# Engineering an antibody Fv against ribosomal silencing factor RsfS

The target is RsfS from Chloroflexota: MEGQTLVQVHPTSNEQDDPLALAHRILEIFEEKQAEDLLLLDMRPVTLIADYFLISTTTSARQSRAVIDEVATRIKQEMGTHPLGIHGHPESGWVIMDYGSVVVHVFDPERRAYYDLEGLWADAPVVVRVA

The starting Fv, with heavy (HC) and light (LC) chains each numbered sequentially, is: VH: QVQLQESGPGLVKPSETLSVTCTVSGGSISSDFDAWGWIRQPPGKGLEWIGSILARVLPHYNPSLKSRVTISVDTSKNQFSLKLSSVTAADTAVYYCARLELVHSDGGPGGVYFVFDHWGQGTLVTVSS VL: DIQMTQSPSTLSASVGDSVTITCRASQSISDKLAWYQQKPGKAPKLLIYKASSLQSGVPSRFSGSGSGTEFTLTISSLQPDDFATYYCQQGRNDPLTFGQGTKLEIK

Backbone model:
Amino acid sequence: MEGQTLVQVHPTSNEQDDPLALAHRILEIFEEKQAEDLLLLDMRPVTLIADYFLISTTTSARQSRAVIDEVATRIKQEMGTHPLGIHGHPESGWVIMDYGSVVVHVFDPERRAYYDLEGLWADAPVVVRVA
Amino acid sequence: QVQLQESGPGLVKPSETLSVTCTVSGGSISSDFDAWGWIRQPPGKGLEWIGSILARVLPHYNPSLKSRVTISVDTSKNQFSLKLSSVTAADTAVYYCARLELVHSDGGPGGVYFVFDHWGQGTLVTVSS
Amino acid sequence: DIQMTQSPSTLSASVGDSVTITCRASQSISDKLAWYQQKPGKAPKLLIYKASSLQSGVPSRFSGSGSGTEFTLTISSLQPDDFATYYCQQGRNDPLTFGQGTKLEIK
């Protein structure tokens, strides 16, 4: 810490400068809530607007709402941060939780297959894939 | 059915910010799933994709514009907008807004891409002193 | 970036002719190619998507073919309305890119 000044390269919207740690923690919460088809993409080589996309599938609006609420609650408790915004509705089949450096996607199966975000950004490295 | 109409300043001075707005009718931009984009065409030249926004919140931009671009959505006005900062004469062009349609490859997963299936009429923006 | 190169740059033809415009990608884009028609002072109009699928409302004399790196747009039995500039566009990678255009002129 002594004598070092860092120039911040990305915008940050929370207190942490470790977006990967945030992404992994959310991924763990997804597993605990039984969200499926988990995918963590490294977006840094392909875009400047986020470091990671974290993508999951839920099978009902109720599960979607529960997962979103649990992520928001536990990330606030454990890491002191909250999303810049939550967009979409569980009933619409695609909800986005924007943490700035990490963008979280919660899909129903139909929208997951339709939008195929990993196909749209096929050049983004896959960090984690859990079926 | 979906119709797009650009509105812009006509003339912008060098170093200032170019701002163009697209008004959507015959459909709702507040849909969580639609994609909207900007393309420009310098006089007598070809088409250049500027950037797009998916689901109102997922922008992706042409890297050649070097972070000078911001695309935003105003759901209350059913509009989306382009801002291009630090303009020069090279930014003189007809600016088109468009709706993007997601297309799936036959047969396989992971085969998606965007096409521009509806275009506005375009608005000329000239960068000059 | 994936570069799209069209040939020819200008093509002269008569009503009733059949013409072919070629688009070449600098790397494989599989079938992620679209064709657009643009008339002077007007916005482009989508003709063909997925390399060979005809957009609704486009006359069947327009057809597309190709995959990988080489693609063609064929217009059979040219009509007066077909004299315009044609652009290909790849959707495989950002940035989305267009060919430089092919102007189809009446002979």

Every structure and effect described here comes from a computer prediction, not a measurement.

## The heavy-chain loops around target Tyr115 and Leu120

The first mutant combines HC F33Y, H60S and V112T, and its modelled interaction gets stronger. HC Phe33 lay against target Ser92, Trp94 and Tyr115. Tyrosine keeps that packing and adds hydrogen bonds to Ser92 and the Trp94 backbone. HC Thr112, shaped like valine but carrying a hydroxyl, bonds to the backbone of target Asp116 and Leu120, while HC Ser60 gives up histidine's contact with target Trp121. The new hydrogen bonds plausibly help, although no single swap can be credited. This mutant becomes the parent sequence, the design on which further swaps are made.

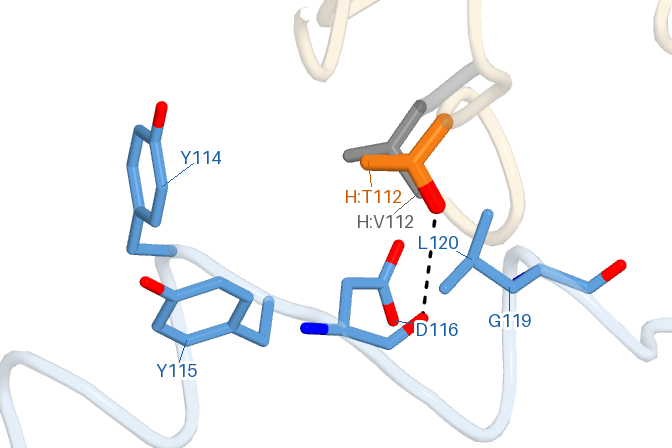
HC V112T is shown beside target Asp116, Gly119 and Leu120, with the old side chain gray, the new one orange and target residues blue. The close-ups each come from a single predicted structure, whose polar contacts are dashed; the description keeps to bonds found in a majority of the models.

With HC Y33F, HC F114Y and LC D94W, computed binding goes down sharply. HC Phe33 loses tyrosine's hold on target Ser92 and Trp94, resting on Arg111 and Tyr115. HC Tyr114 still meets target Leu120, and LC Trp94 leans on target Trp121, which aspartate only grazed. HC Thr112 also loses its backbone bonds. The swaps are discarded.

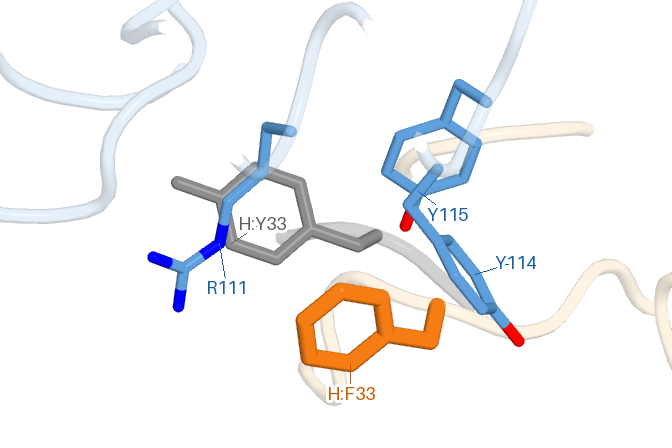
HC Y33F is shown near target Arg111, Tyr114 and Tyr115, with the old binder laid onto the new pose.

HC Y33D alone is predicted to bind more weakly, so tyrosine stays. Aspartate forms a salt bridge with target Arg111 and hydrogen bonds with Tyr115, but the ring's packing on Ser92, Trp94 and Tyr115 disappears and the pose shifts. A charge pair apparently cannot make up for that broad aromatic contact.

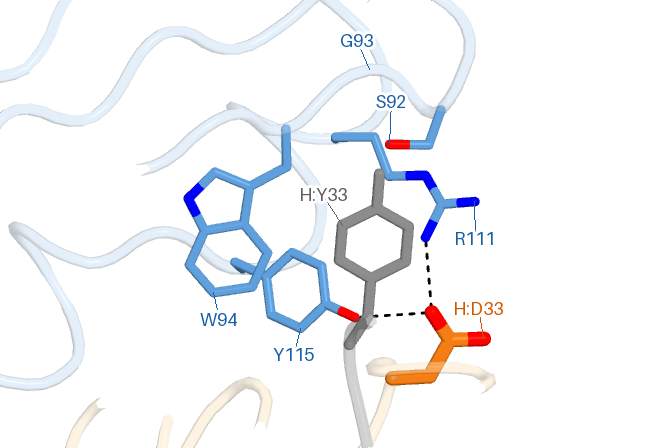
HC Y33D is shown among target Ser92, Trp94, Arg111 and Tyr115.

HC F114Y by itself makes the modelled interaction much weaker and is dropped. Both rings rest on target Leu120, so the contacts do not explain the loss. The added hydroxyl may be poorly accommodated in a nonpolar spot. This swap could also account for much of the decline in the earlier mutant containing it.

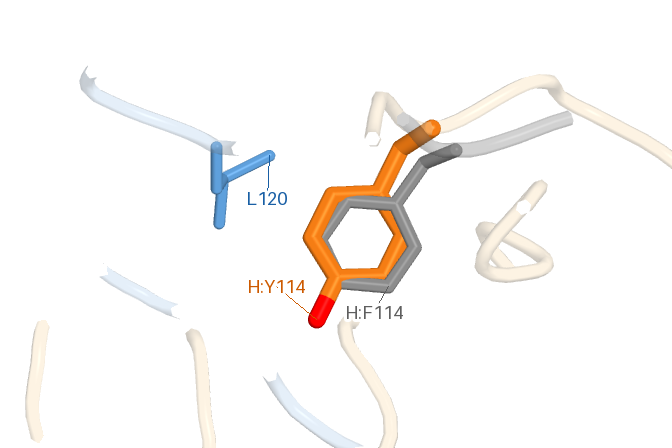
HC F114Y is shown next to target Leu120.

## The light chain and target Asp123

The LC P95R mutant is predicted to bind more tightly and becomes the parent sequence. Proline had no consistent contact with the target, whereas the long, positive arginine reaches Asp123 to form a salt bridge. Elsewhere, HC Leu54 and Leu58 pick up target Trp121 and HC Pro59 regains Ile49, while HC Thr112 loses two backbone bonds. The gain may therefore reflect both charge pairing and a small resettling of the interface.

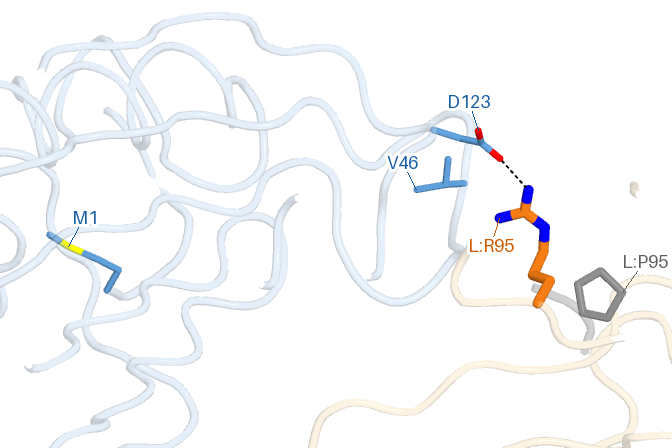
LC P95R is shown with target Met1, Val46 and Asp123.

## CDR-H2 and the hydrophobic face around target Trp94

Combining HC L54F, HC Y113H and the reversion LC R95P sends computed binding far down. In the parent sequence, HC Leu54 fits against target Trp94, Tyr115 and Trp121, HC Tyr113 skims Leu120, and LC Arg95 pairs with Asp123. The mutant has no reliable pose, so its contacts cannot be read. It is set aside.

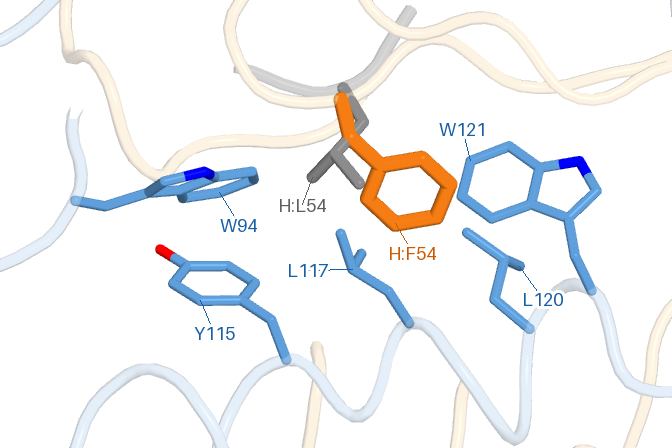
HC L54F is shown with target Trp94, Tyr115, Leu117, Leu120 and Trp121.

The single swap HC L58S is predicted to bind far more weakly and is not kept. Leucine nestles against target Trp94, Ile96, His105 and Trp121, and with serine the model no longer places the antibody with any certainty. A small polar side chain probably leaves this largely hydrophobic patch unfilled, which marks HC Leu58 as a likely anchor.

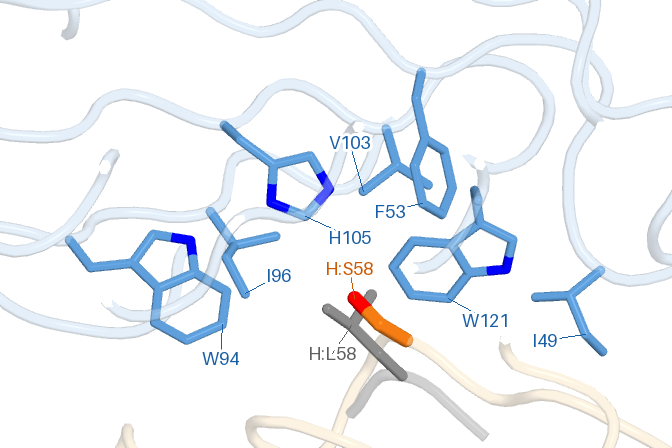
HC L58S is shown with target Ile49, Trp94, Ile96, His105 and Trp121.

## CDR-H3 and its neighbors along target Tyr114 to Trp121

For HC Y33W, L102Y and F114V together, the modelled interaction gets much weaker. HC Trp33 keeps target Ser92 and Tyr115 and reaches Arg111, but loses Trp94. HC Tyr102 touches the same target Tyr114, Tyr115 and Leu120 as leucine did, while the smaller HC Val114 hardly reaches Leu120. Thinner packing at HC 33 and 114 is a reasonable suspect, and the parent sequence is retained.

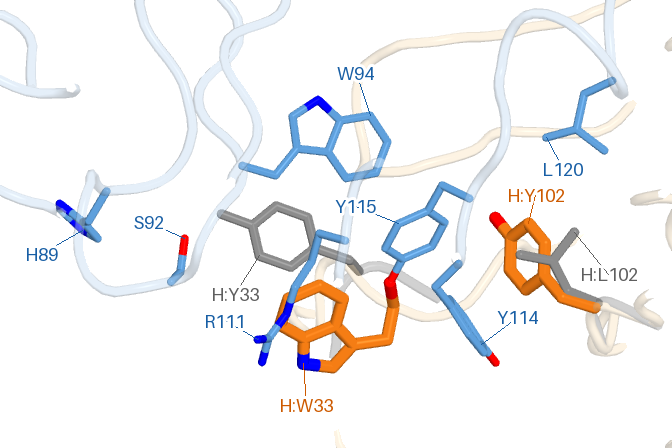
HC Y33W and L102Y are shown with target Ser92, Trp94, Arg111, Tyr114, Tyr115 and Leu120.

Computed binding also falls steeply with HC L102T, HC G110H and LC D94S, which are discarded. Of leucine's three target partners, the shorter HC Thr102 keeps only Tyr114. HC His110 settles against target Asp116, and LC Ser94 reproduces aspartate's contacts with target Leu120 and Trp121. Reduced hydrophobic coverage at HC 102 may contribute, though the swap is not tested alone.

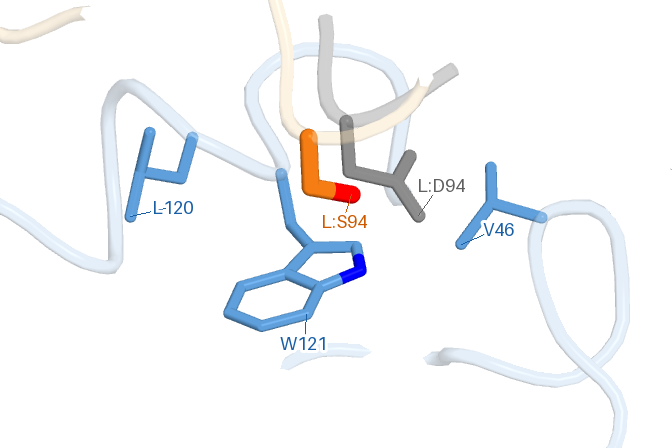
LC D94S is shown beside target Val46, Leu120 and Trp121.

## Polar and bulky side chains across the central face

A mutant carrying HC L54N, L58K and G110S is predicted to bind much more weakly and is abandoned. HC Gly110 only brushed target Asp116, but both leucines lay on the tryptophan-rich face, where an amide and a positive charge would be costly to bury. No dependable pose emerges, just as when HC Leu58 became serine.

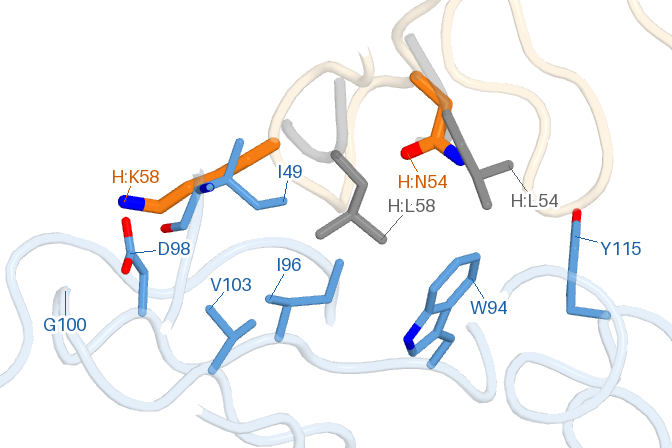
HC L58K and L54N are shown near target Ile49, Trp94, Ile96 and Tyr115, with the mutant laid onto the earlier design's pose.

HC H104R, HC G111R and LC N93L leave the modelled interaction far weaker. HC Arg104 keeps histidine's bond to the target Tyr114 backbone and adds one to Ala113, and HC Arg111 forms a salt bridge with target Asp116. LC Leu93 trades a hydrogen bond to target Asp123 for packing on Trp121. Meanwhile HC Leu54 and Leu58 lose target Trp121, and HC Leu102 loses Leu120. These mixed changes offer no clear cause, but extra polar contacts evidently guarantee nothing. The parent sequence stands.

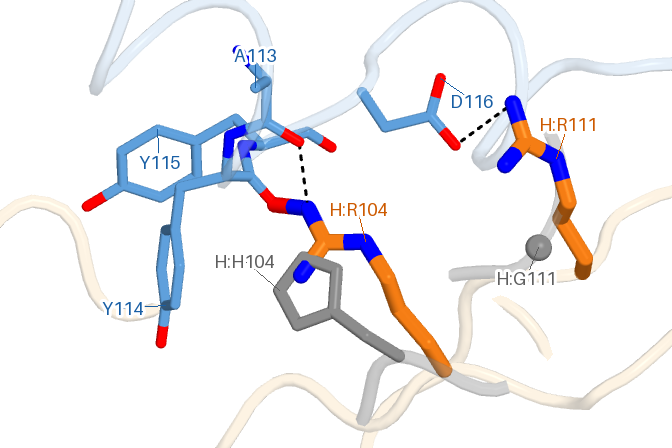
HC H104R and G111R are shown along target Ala113, Tyr114, Tyr115 and Asp116.

With HC Y33T, L54W and Y113N, computed binding is essentially unchanged, although the pose shifts. HC Trp54 spreads over target Ile49, Phe53, His105, Leu117, Leu120 and Trp121. HC Thr33 touches Tyr115 and Leu120, and HC Asn113 makes no lasting contact. Target Trp94 loses HC 33, 54, 55 and 58 as partners but gains HC Asp32. The large indole may offset those losses, suggesting another way to cover this face. Without a gain, the swaps are not carried forward.

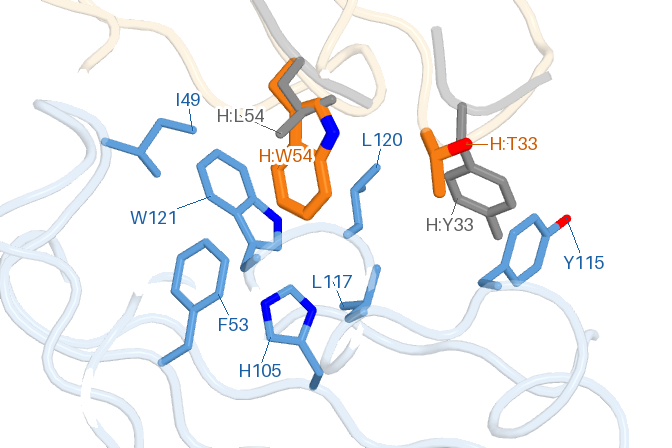
HC L54W and Y33T are shown with target Ile49, Phe53, His105, Tyr115, Leu120 and Trp121, with the old binder laid onto the new pose.

## CDR-L3 beside target Leu120 to Asp123

The mutant with HC G108P, LC N93G and LC D94N is predicted to bind more tightly and becomes the parent sequence. LC Gly93 gives up asparagine's hydrogen bond to target Asp123. LC Asn94 keeps the backbone bond to Leu120 and now packs on it as well as Trp121, while removing a negative charge near the acidic Asp123. HC 108 has no stable target contact before or after, so proline could act through loop shape. HC Thr112 gains bonds to the backbone of target Gly119 and Leu120. The heavy-chain leucines lose the same Trp121 and Leu120 contacts as in the double-arginine mutant, so those appear dispensable.

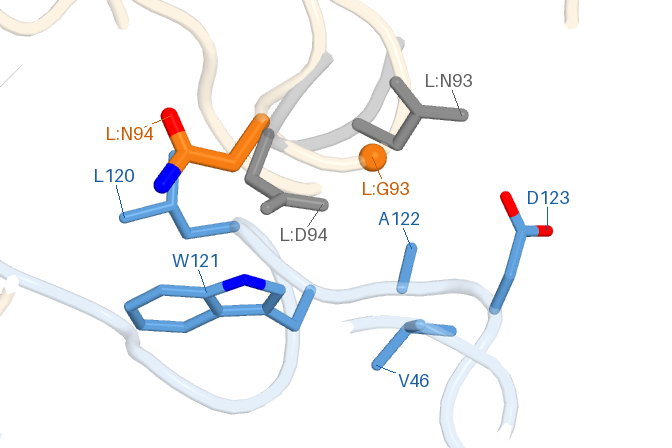
LC D94N and N93G are shown with target Leu120, Trp121, Ala122 and Asp123.

After HC D32S, LC R92Y and LC N94T, computed binding goes down. HC 32 had little contact to lose, but LC Tyr92 cannot replace arginine's salt bridge with target Asp123. LC Thr94 keeps the packing and bonds to target Trp121, yet loses the backbone bond to Leu120, and HC Thr112 lets go of target Gly119. The missing charge pair and backbone bonds are plausible causes. These swaps are not adopted.

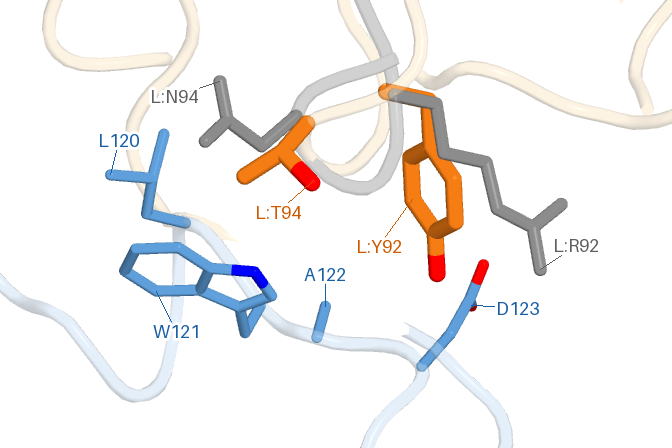
LC N94T and R92Y are shown with target Leu120, Trp121, Ala122 and Asp123.

## What RsfS wants from a binder

The best design carries HC F33Y, H60S, G108P and V112T with LC N93G, D94N and P95R. It has a confidently modelled interface and is predicted to bind far more tightly than the start.

Its sequence is: VH: QVQLQESGPGLVKPSETLSVTCTVSGGSISSDYDAWGWIRQPPGKGLEWIGSILARVLPSYNPSLKSRVTISVDTSKNQFSLKLSSVTAADTAVYYCARLELVHSDGPPGGTYFVFDHWGQGTLVTVSS VL: DIQMTQSPSTLSASVGDSVTITCRASQSISDKLAWYQQKPGKAPKLLIYKASSLQSGVPSRFSGSGSGTEFTLTISSLQPDDFATYYCQQGRGNRLTFGQGTKLEIK

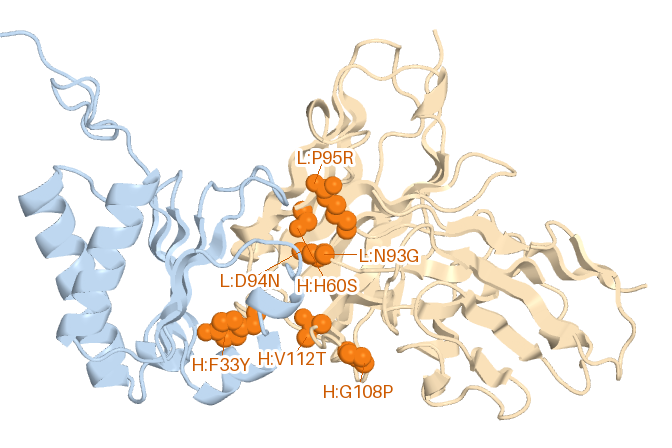
The final complex is shown with the target pale blue, the binder pale orange and side chains that differ from the start as orange spheres.

The predictions favor a hydrophobic core. HC Leu58 covers target Trp94, Ile96 and His105, supported by a nonpolar residue at HC 54. Tyrosine suits HC 33, offering both a ring and hydrogen bonding around target Ser92, Trp94 and Tyr115. HC Leu102 rests on target Tyr114 and Tyr115, and HC Phe114 on Leu120.

Around this core, the models favor small polar residues that engage the target backbone at Gly119 and Leu120, namely HC Thr112 and LC Asn94, and positive charge near target Asp123. LC Arg92 supplies that salt bridge in the final model. LC Arg95 helps when introduced, although its own bridge does not persist.

The changes to avoid, on these predictions, are a polar residue at HC 58, a hydroxyl on the HC 114 ring, and trading the HC 33 ring for a salt bridge.